User: The target is the circadian clock oscillator protein KaiA from Cylindrospermopsis, possibly a single domain of it.

Target sequence: MTDGERQELLKKLKLDYGRILLNYFSVDQNLKTTIDQFISTLFCANIPVPQVIEIHMELIDEFSKQLKLEGRSDETLLDYRLTLIDVLANLCEVYRCSTSRIT

Starting antibody Fv, numbered sequentially along each chain: VH: EVQLVQSGAEVKKPGDSLKISCKGSGYTFTDYYIGWVRQKPGKGLEWMGIIDPDFSTARYSPSSLGQVSISVDKSISTAYLQWSSLKASDTAMYYCARIRLKVGGSLSSPERDYWGQGTLVTVSS VL: QSVLTQPPSVSAAPGQKVTISCSGSNSLIEDNDVSWYQQLPETAPKLLIYENNKRPSGIPDRFSGSKSGTSATLGITGLQTGDEADYYCGTFLIFIQRIVFGTGTKVTVL

In silico complex, binder last:
């Protein structure tokens, strides 16, 4: 994968994760397929796990700035740690299953 | 060719219900948000709400919240703006727009924007 | 309060330059990309400038955008009678999914 291809993939991952964040606490919408596709992309492209955390923190910082523009508290953004945990847990499960099949 | 085609002009009375439509064609409907923008006679542009067609999740301006409903039917690539009880102050031109977002607050795709032609709604007794 | 303020009107003779300012509260302009829209009489808005200073395909280079601090500016050089329209700045607040439009500026060609 070229540097250009990797940068385009990272842009797409930021968009996809951003949409997961925007919809995570939305009423009854099923995100499972979207999260599974996101996890598959991370796993298949061998994206370093710390980079997922960097994407999360970048987006949360941007969201905090927007809330402050409207004079709103940003403490609800702490709830999005649940989204990061969900993604990381599912990614770990994919790695666990992959390692188990080797043996 | 990308197009957003809106339903025709409406003349209504206060208290009437109304549902206007915005049909997208020439692109993958679920890849872009649809926003609704109102323009009252002689006034500027005012956003009303935006919807993610893939998840069917809508966000509303404070003045629109509880006053209108935004929905989609992705099987026919159509977004809707709906009132249960119109008021005379709802008289306006209503536009739909396709919105592609960059992470970091960019409003549009780098190449073009696409707007519907507008739906004039007149509410008078 | 998220408000983008523009002068209500500007005017100039054909061939001249006009500039339109767009100012916002702290961070609104500074932290977000600014777009500019042209609305010709009786038509839908049309994107002129995105990402502060970039032109979509088909927009002539006599339209220009710039941003400094809490203010953005649209410049129109070589003013033509067809440029007589309303012009709006705008930003998009991605998390709260809110489009913030400027108050609008009517450009009159004398």
């Amino acid at each position: 994968m070229t540097d250009g291809e990797r940068q385009e993939l990272l842009k797409k991952l930021k968009l996809d994760y951003g949409r997961i964040l925007l919809n995570y606490f939305s009423v009854d919408q099923n995100l499972k397929t979207t999260i599974d596709q996101f996890i598959s992309t991370l796993f298949c492209a061998n994206i370093p796990v710390p980079q997922v955390i960097e994407i999360h923190m970048e987006l949360i910082d941007e969201f905090s700035k927007q809330l402050k523009l409207e004079g709103r508290s940003d403490e609800t953004l702490l709830d999005y740690r649940l989204t990061l945990i969900d993604v990381l847990a599912n990614l770990c499960e994919v790695y666990r299953c992959s390692t188990s099949r080797i043996t | 060719e990308v197009q957003l085609v809106q339903s025709g002009a409406e003349v209504k009375k206060p208290g009437d219900s109304l549902k206007i439509s915005c049909k997208g064609s020439g692109y993958t409907f679920t890849d872009y948000y649809i926003g609704w923008v109102r323009q009252k006679p002689g006034k500027g542009l005012e956003w009303m709400g935006i919807i993610d067609p893939d998840f069917s999740t809508a966000r509303y301006s404070p003045s629109s919240l509880g006053q209108v409903s935004i929905s989609v039917d992705k099987s026919i690539s159509t977004a809707y703006l709906q009132w249960s009880s119109l008021k005379a102050s709802d008289t306006a031109m209503y536009y739909c727009a396709r919105i592609r977002l960059k992470v970091g607050g960019s409003l549009s795709s780098p190449e073009r924007d696409y707007w519907g032609q507008g739906t004039l709604v007149t509410v008078s007794s | 309060q998220s408000v983008l303020t523009q002068p209500p009107s500007v005017s100039a003779a054909p061939g001249q330059k006009v500039t339109i300012s767009c100012s916002g509260s702290n961070s609104l302009i500074e932290d977000n990309d600014v777009s500019w829209y042209q609305q010709l009489p009786e038509t839908a808005p049309k994107l002129l400038i995105y990402e502060n200073n970039k032109r979509p395909s088909g927009i002539p280079d006599r339209f220009s955008g710039s941003k400094s601090g809490t203010s953005a500016t649209l410049g129109i050089t070589g003013l033509q009678t067809g440029d007589e329209a309303d012009y709006y700045c705008g930003t998009f607040l991605i998390f709260i999914q809110r489009i913030v439009f400027g108050t609008g500026t009517k450009v009159t060609v004398l």

All structures and binding effects here are a model's predictions, not measurements.

Does light-chain Ile96Val, in CDR-L3, sacrifice binding strength?

Expert: No, predicted strength is preserved. Valine keeps isoleucine's backbone hydrogen bond to target Gln66 and its packing on Glu70, but no longer reaches Leu67. That contact seems dispensable. The starting design remains the current lead.

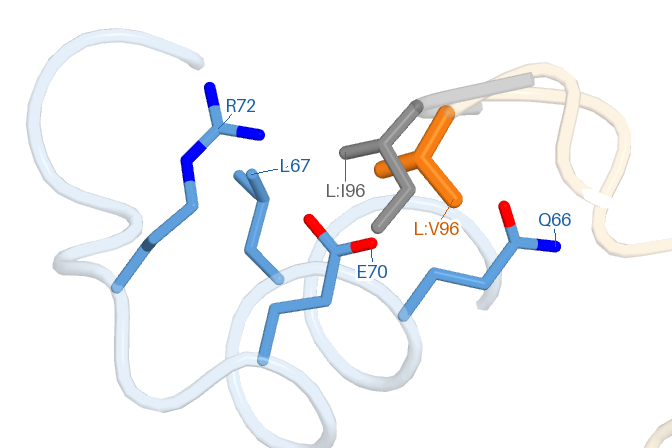
Light-chain Ile96Val near Gln66, Leu67, Glu70 and Arg72, with the old side chain gray, the new one orange and target residues blue. Each close-up shows one of several predicted models, with close polar atoms joined by dashes; only those that persist from model to model count as bonds in the text.

User: My colleague thinks light-chain Leu93Val binds more poorly than the current lead. Is that true?

Expert: Yes, the prediction agrees. This CDR-L3 leucine rests against target Gln66, and with valine the model cannot place the binder confidently. A shorter, beta-branched side chain may fail to reach that helix. Leucine stays.

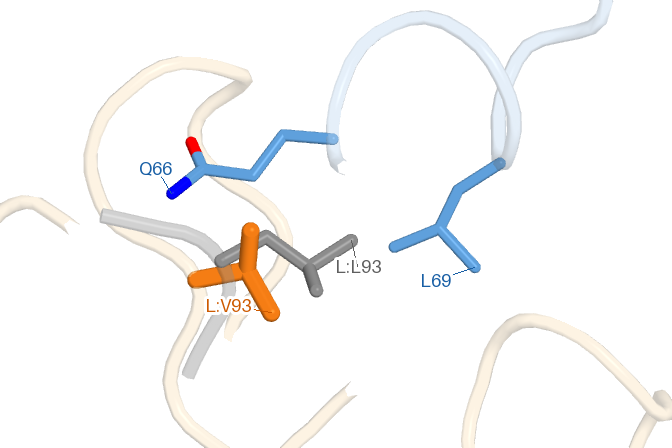
Light-chain Leu93Val beside target Gln66 and Leu69.

User: Rate heavy-chain Asp52His, in CDR-H2, as a change to binding.

Expert: Neutral, most likely. Aspartate forms a salt bridge with target Arg19, whereas histidine makes no stable contact. The binder shifts, and light-chain Phe95 trades target Leu22 and Leu67 for Gly18, Leu21 and Leu59, which may offset the loss. The substitution is not kept.

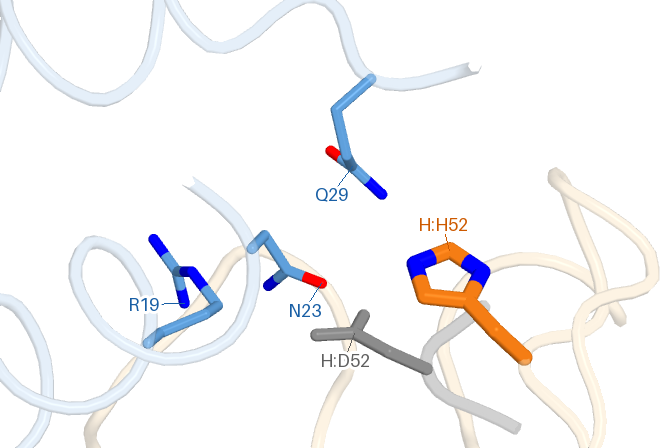
Heavy-chain Asp52His with target Arg19, Asn23 and Gln29.

User: Would heavy-chain Gly105Ser outcompete the current lead for the target?

Expert: Plausibly not; they are evenly matched in the prediction. Neither residue makes lasting contact from this point in CDR-H3, so the added hydroxyl has no evident target partner. Glycine stays.

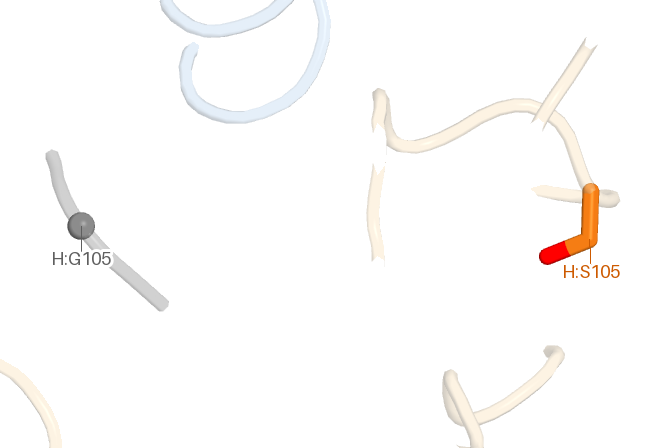
Heavy-chain Gly105Ser, with the old binder overlaid on the new pose and no target residue close enough to draw.

User: Does heavy-chain Arg100Ser cost binding strength?

Expert: No, predicted strength improves greatly. This CDR-H3 arginine only grazes target Leu15, and serine makes no stable contact. The binder repositions, however, with light-chain Phe95 leaving target Leu67, Leu77 and Tyr80 for Leu59, Glu62 and Gln66. Removing a bulky positive side chain near a hydrophobic residue probably permits a better fit. This design becomes the current lead.

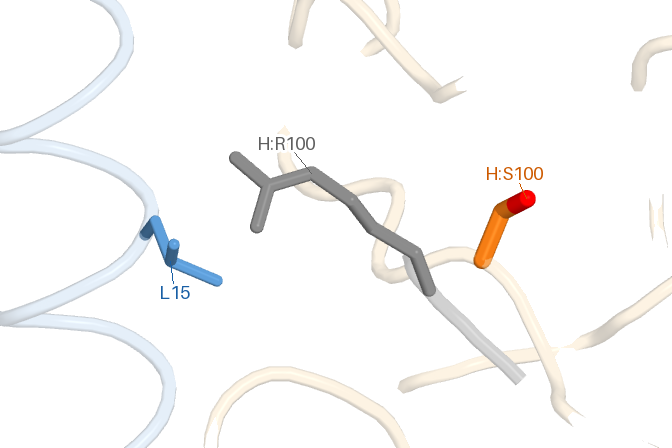
Heavy-chain Arg100Ser near target Leu15.

User: Is my colleague right that light-chain Phe95Tyr weakens binding?

Expert: Yes, it is predicted to be weaker. This CDR-L3 phenylalanine lies against target Leu22, Leu59, Glu62, Phe63 and Gln66. Tyrosine loses Leu22 but keeps the rest, including a backbone hydrogen bond to Gln66. Neighboring light-chain Ile94 loses its own bond to Gln66. Despite some new heavy-chain contacts, the hydroxyl seems poorly suited to this largely hydrophobic patch, and phenylalanine stays.

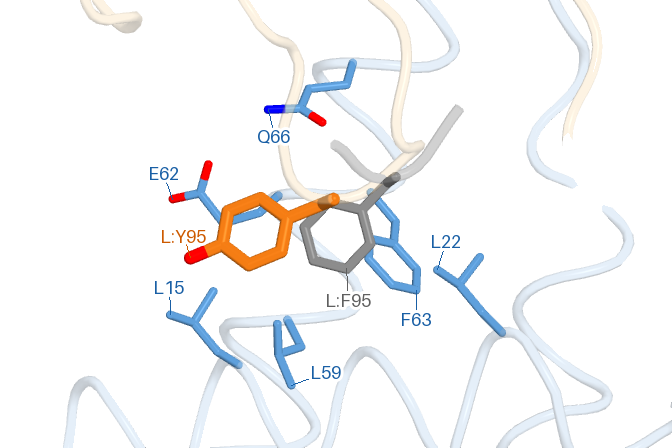
Light-chain Phe95Tyr among target Leu15, Leu22, Leu59, Glu62, Phe63 and Gln66.

User: How do you rate heavy-chain Phe55His and Leu101Met together with light-chain Phe95Asp?

Expert: Very harmful, most likely. In the current lead, heavy-chain Phe55 packs against target Asn23 and Leu31, heavy-chain Leu101 against Leu15, and light-chain Phe95 against the patch around Phe63. After the substitutions, no reliable pose emerges. Aspartate among hydrophobic residues and beside target Glu62 is a reasonable suspect, but the effects cannot be separated. None is kept.

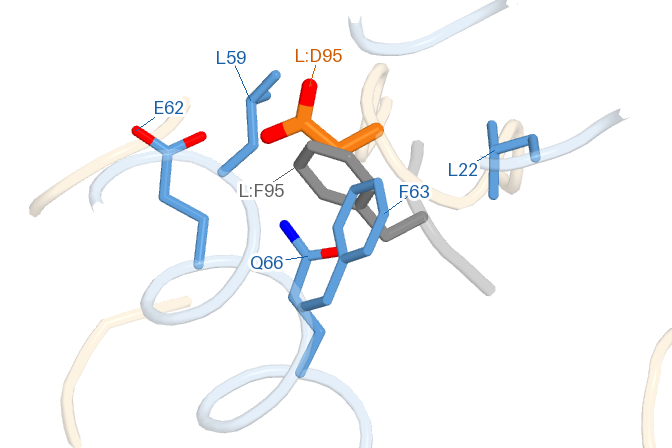
Light-chain Phe95Asp with target Leu22, Leu59, Glu62, Phe63 and Gln66.

User: Would light-chain Gln97Arg beat the current lead for the target?

Expert: Yes, the model suggests it would. The CDR-L3 glutamine merely brushes target Leu22, while arginine packs against it and hydrogen bonds to its backbone. Its length and hydrogen bond donors plausibly allow both. In CDR-H3, heavy-chain Leu101 also gains contact with target Arg19, Ser106 meets target Lys11, and the Gly104 backbone bonds to target Glu62. This is now the current lead.

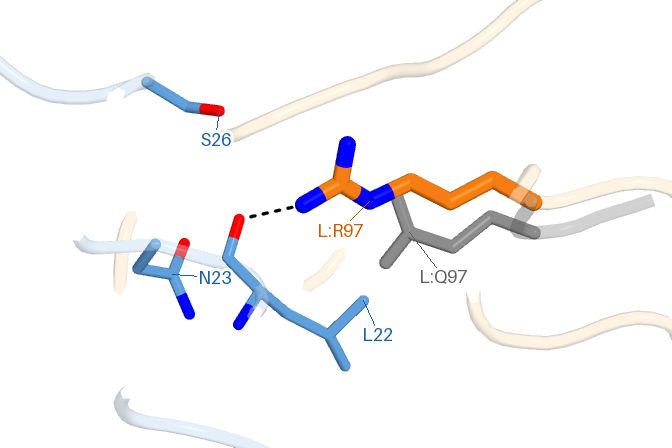
Light-chain Gln97Arg beside target Leu22, Asn23 and Ser26.

User: Does light-chain Leu93Ser give up binding strength?

Expert: Yes, a great deal in the prediction. Leucine now packs against target Gln66 and Leu69, whereas serine only skims Glu62. The pose moves, making some new contacts but separating heavy-chain Val103 from target Leu59 and breaking the backbone bonds from heavy-chain Thr30 to Arg19 and heavy-chain Gly104 to Glu62. Together with the valine result, this suggests that leucine's reach helps seat the binder. It stays.

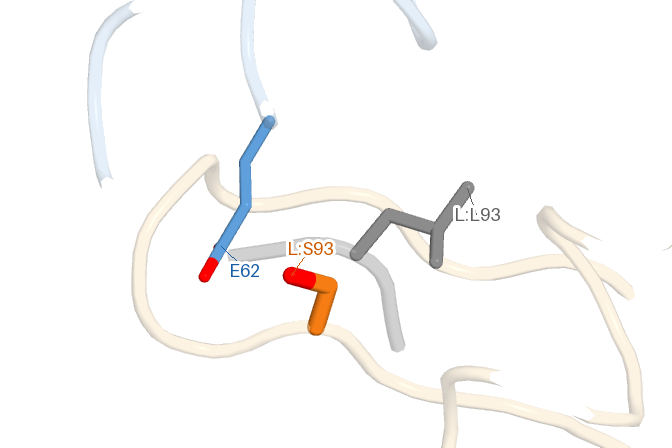
Light-chain Leu93Ser near target Glu62, with the old binder overlaid on the new pose.

User: My colleague expects heavy-chain Lys102Leu to bind less well than the current lead. What is your opinion?

Expert: The model sides with your colleague. This CDR-H3 lysine lightly touches target Glu62, and leucine lightly touches Leu15 instead. Light-chain Ser2 gains a hydrogen bond to target Glu70, but heavy-chain Gly104 loses its bond to Glu62 and light-chain Ile94 leaves Leu22. Lysine's positive charge may help hold the loop near Glu62 in this design, and it is retained.

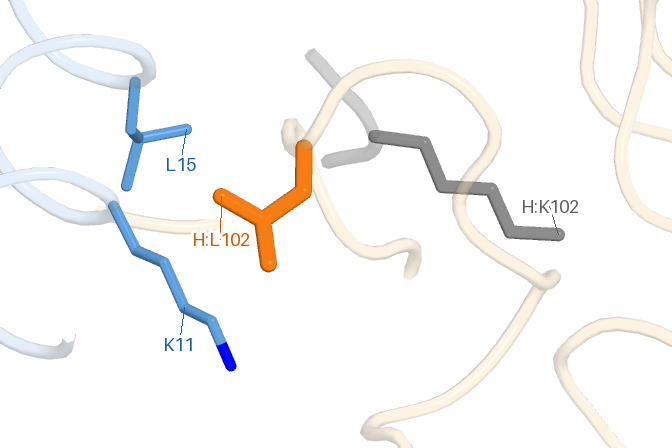
Heavy-chain Lys102Leu near target Lys11 and Leu15.

User: Rate heavy-chain Asp54Leu combined with light-chain Asn32Tyr and Ile94Pro.

Expert: Beneficial, most likely. In CDR-H2, heavy-chain Asp54 hardly meets target Arg19 by this stage, while leucine packs against Arg19 and Asn30 and forms a backbone hydrogen bond to Asn30. Adjacent heavy-chain Phe55 gains target Arg19, Asp28 and Asn30.

In CDR-L1, light-chain Asn32 only brushes target Gln66 and Leu69. Tyrosine covers both, and also packs against and hydrogen bonds to Glu62.

Light-chain Pro94, which has no backbone NH, gives up isoleucine's backbone bond to target Gln66 and most of its contact with Leu22. The bond from heavy-chain Gly104 to Glu62 also disappears. Broader packing may outweigh these losses, though no single substitution can be credited. All three enter the current lead.

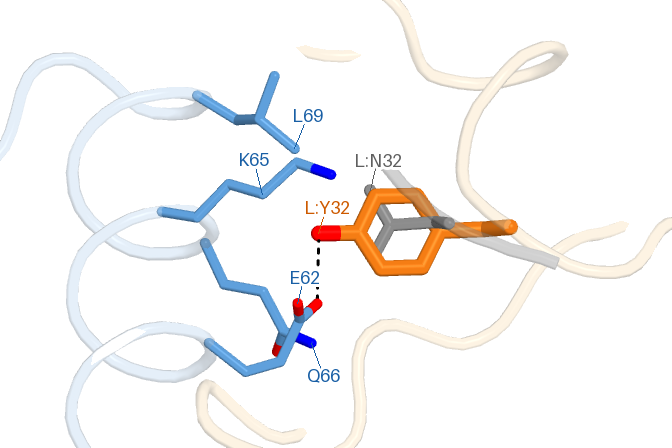
Light-chain Asn32Tyr with target Glu62, Lys65, Gln66 and Leu69.

User: In this background, would heavy-chain Lys102Leu outcompete the current lead?

Expert: Plausibly not; they look evenly matched. Lysine and leucine now both just graze target Leu15. The loop's bond to Glu62 is already gone, which may explain why the same substitution no longer carries a predicted cost. Lysine stays.

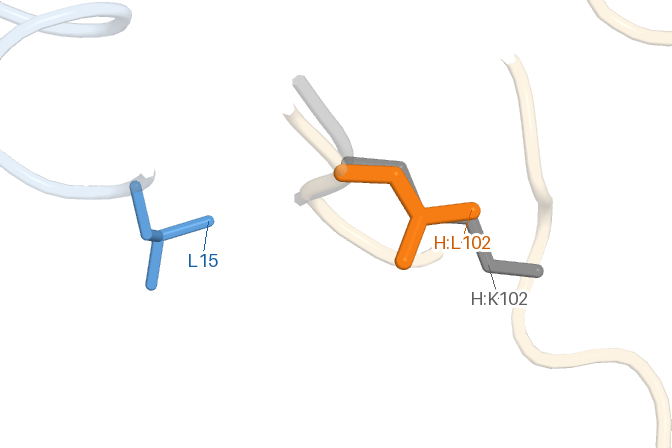
Heavy-chain Lys102Leu beside target Leu15.

User: Does light-chain Arg98Lys sacrifice binding strength?

Expert: No, strength is expected to hold. At this CDR-L3 position, both residues pack against target Glu70 and form a salt bridge with it, so a long positive side chain appears sufficient. The current lead keeps arginine.

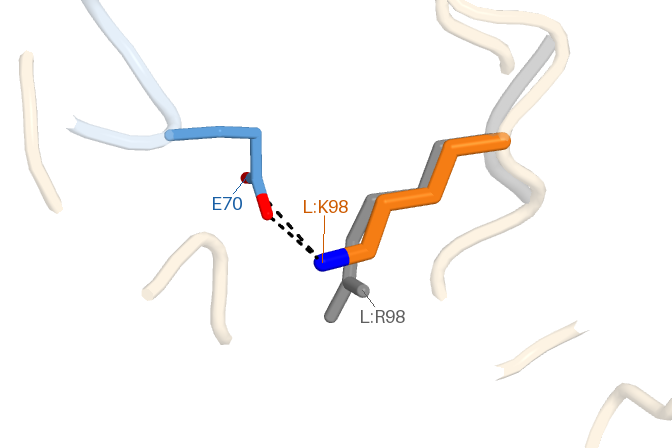
Light-chain Arg98Lys with target Glu70.

User: Is it true, as my colleague thinks, that heavy-chain Thr30Arg and Asp52His with light-chain Ile96Leu bind more poorly?

Expert: Yes, far more poorly in the prediction. In the current lead, heavy-chain Thr30 in CDR-H1 makes a backbone hydrogen bond to target Arg19, and heavy-chain Asp52 pairs with Arg19 and bonds to Asn23. Light-chain Ile96 lies along target Gln66, Leu67 and Glu70. The new design has no dependable pose.

Adding a positive charge near Arg19 while removing its acidic partner could be responsible. However, Asp52His alone was tolerated in the starting design, and the other substitutions are not isolated, so the cause is uncertain. None is kept.

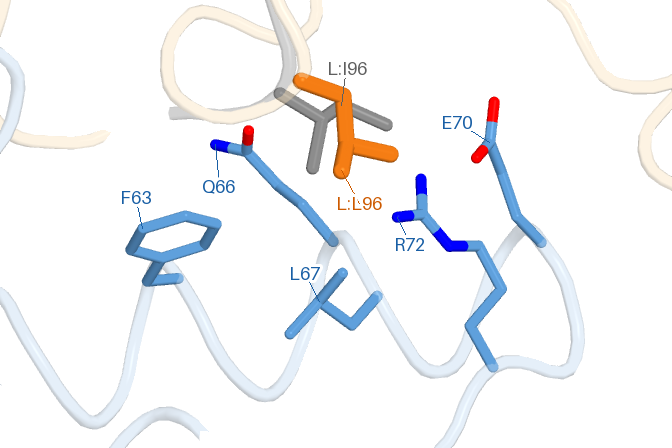
Light-chain Ile96Leu with target Phe63, Gln66, Leu67, Glu70 and Arg72.

User: How would you rate heavy-chain Ser100Gly?

Expert: Neutral, most likely. Neither residue holds a target contact. Elsewhere, light-chain Leu93 moves from target Gln66 to Leu69, light-chain Asn26 also meets Leu69, and heavy-chain Val103 leaves Gly18. The tie suggests that the earlier gain came from removing arginine, with little owed to serine's hydroxyl. Serine stays.

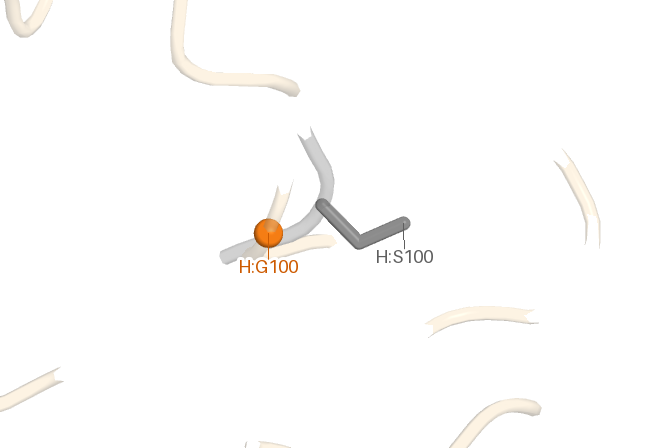
Heavy-chain Ser100Gly, with no target residue close enough to draw.

User: Which design is best overall, and what does this target want from a binder?

Expert: The best carries heavy-chain Asp54Leu and Arg100Ser with light-chain Asn32Tyr, Ile94Pro and Gln97Arg. It is predicted to bind far better than the starting design, with a confidently modelled interface.

Final sequence: VH: EVQLVQSGAEVKKPGDSLKISCKGSGYTFTDYYIGWVRQKPGKGLEWMGIIDPLFSTARYSPSSLGQVSISVDKSISTAYLQWSSLKASDTAMYYCARISLKVGGSLSSPERDYWGQGTLVTVSS VL: QSVLTQPPSVSAAPGQKVTISCSGSNSLIEDYDVSWYQQLPETAPKLLIYENNKRPSGIPDRFSGSKSGTSATLGITGLQTGDEADYYCGTFLPFIRRIVFGTGTKVTVL

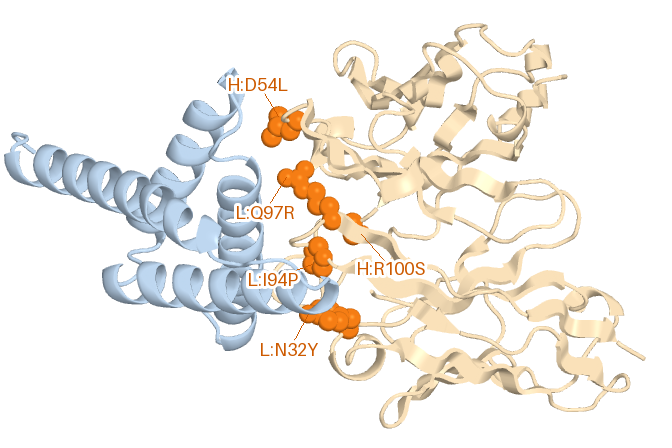
The whole final complex, with the target pale blue, the binder pale orange and side chains that differ from the start as orange spheres.

The predictions favor a light chain that covers the target helix from Leu59 to Glu70. They prefer phenylalanine at light-chain 95, against target Leu59 and Phe63, and leucine at 93, against Gln66. Light-chain 96 accepts isoleucine or valine, whose backbone bonds to Gln66, and 98 accepts arginine or lysine opposite Glu70. Light-chain Asp31 pairs with target Lys65, and Tyr32 bonds to Glu62, although tyrosine's benefit is seen only in combination. Arginine at light-chain 97 is favored when introduced, but its Leu22 contact is not evident in the final interface.

The heavy chain gathers around target Arg19, with Asp52 supplying a salt bridge, Thr30 a backbone hydrogen bond, and Leu54, Phe55 and Leu101 nonpolar packing. Heavy-chain Thr57 bonds to target Asn23, and heavy-chain Val103 covers Leu15 and Gly18. Heavy-chain 100 does best with a small residue, while 102 and 105 contribute little direct contact.

The predictions argue against arginine at heavy-chain 100, shorter side chains at light-chain 93, added polarity at light-chain 95 and, more tentatively, extra positive charge near target Arg19.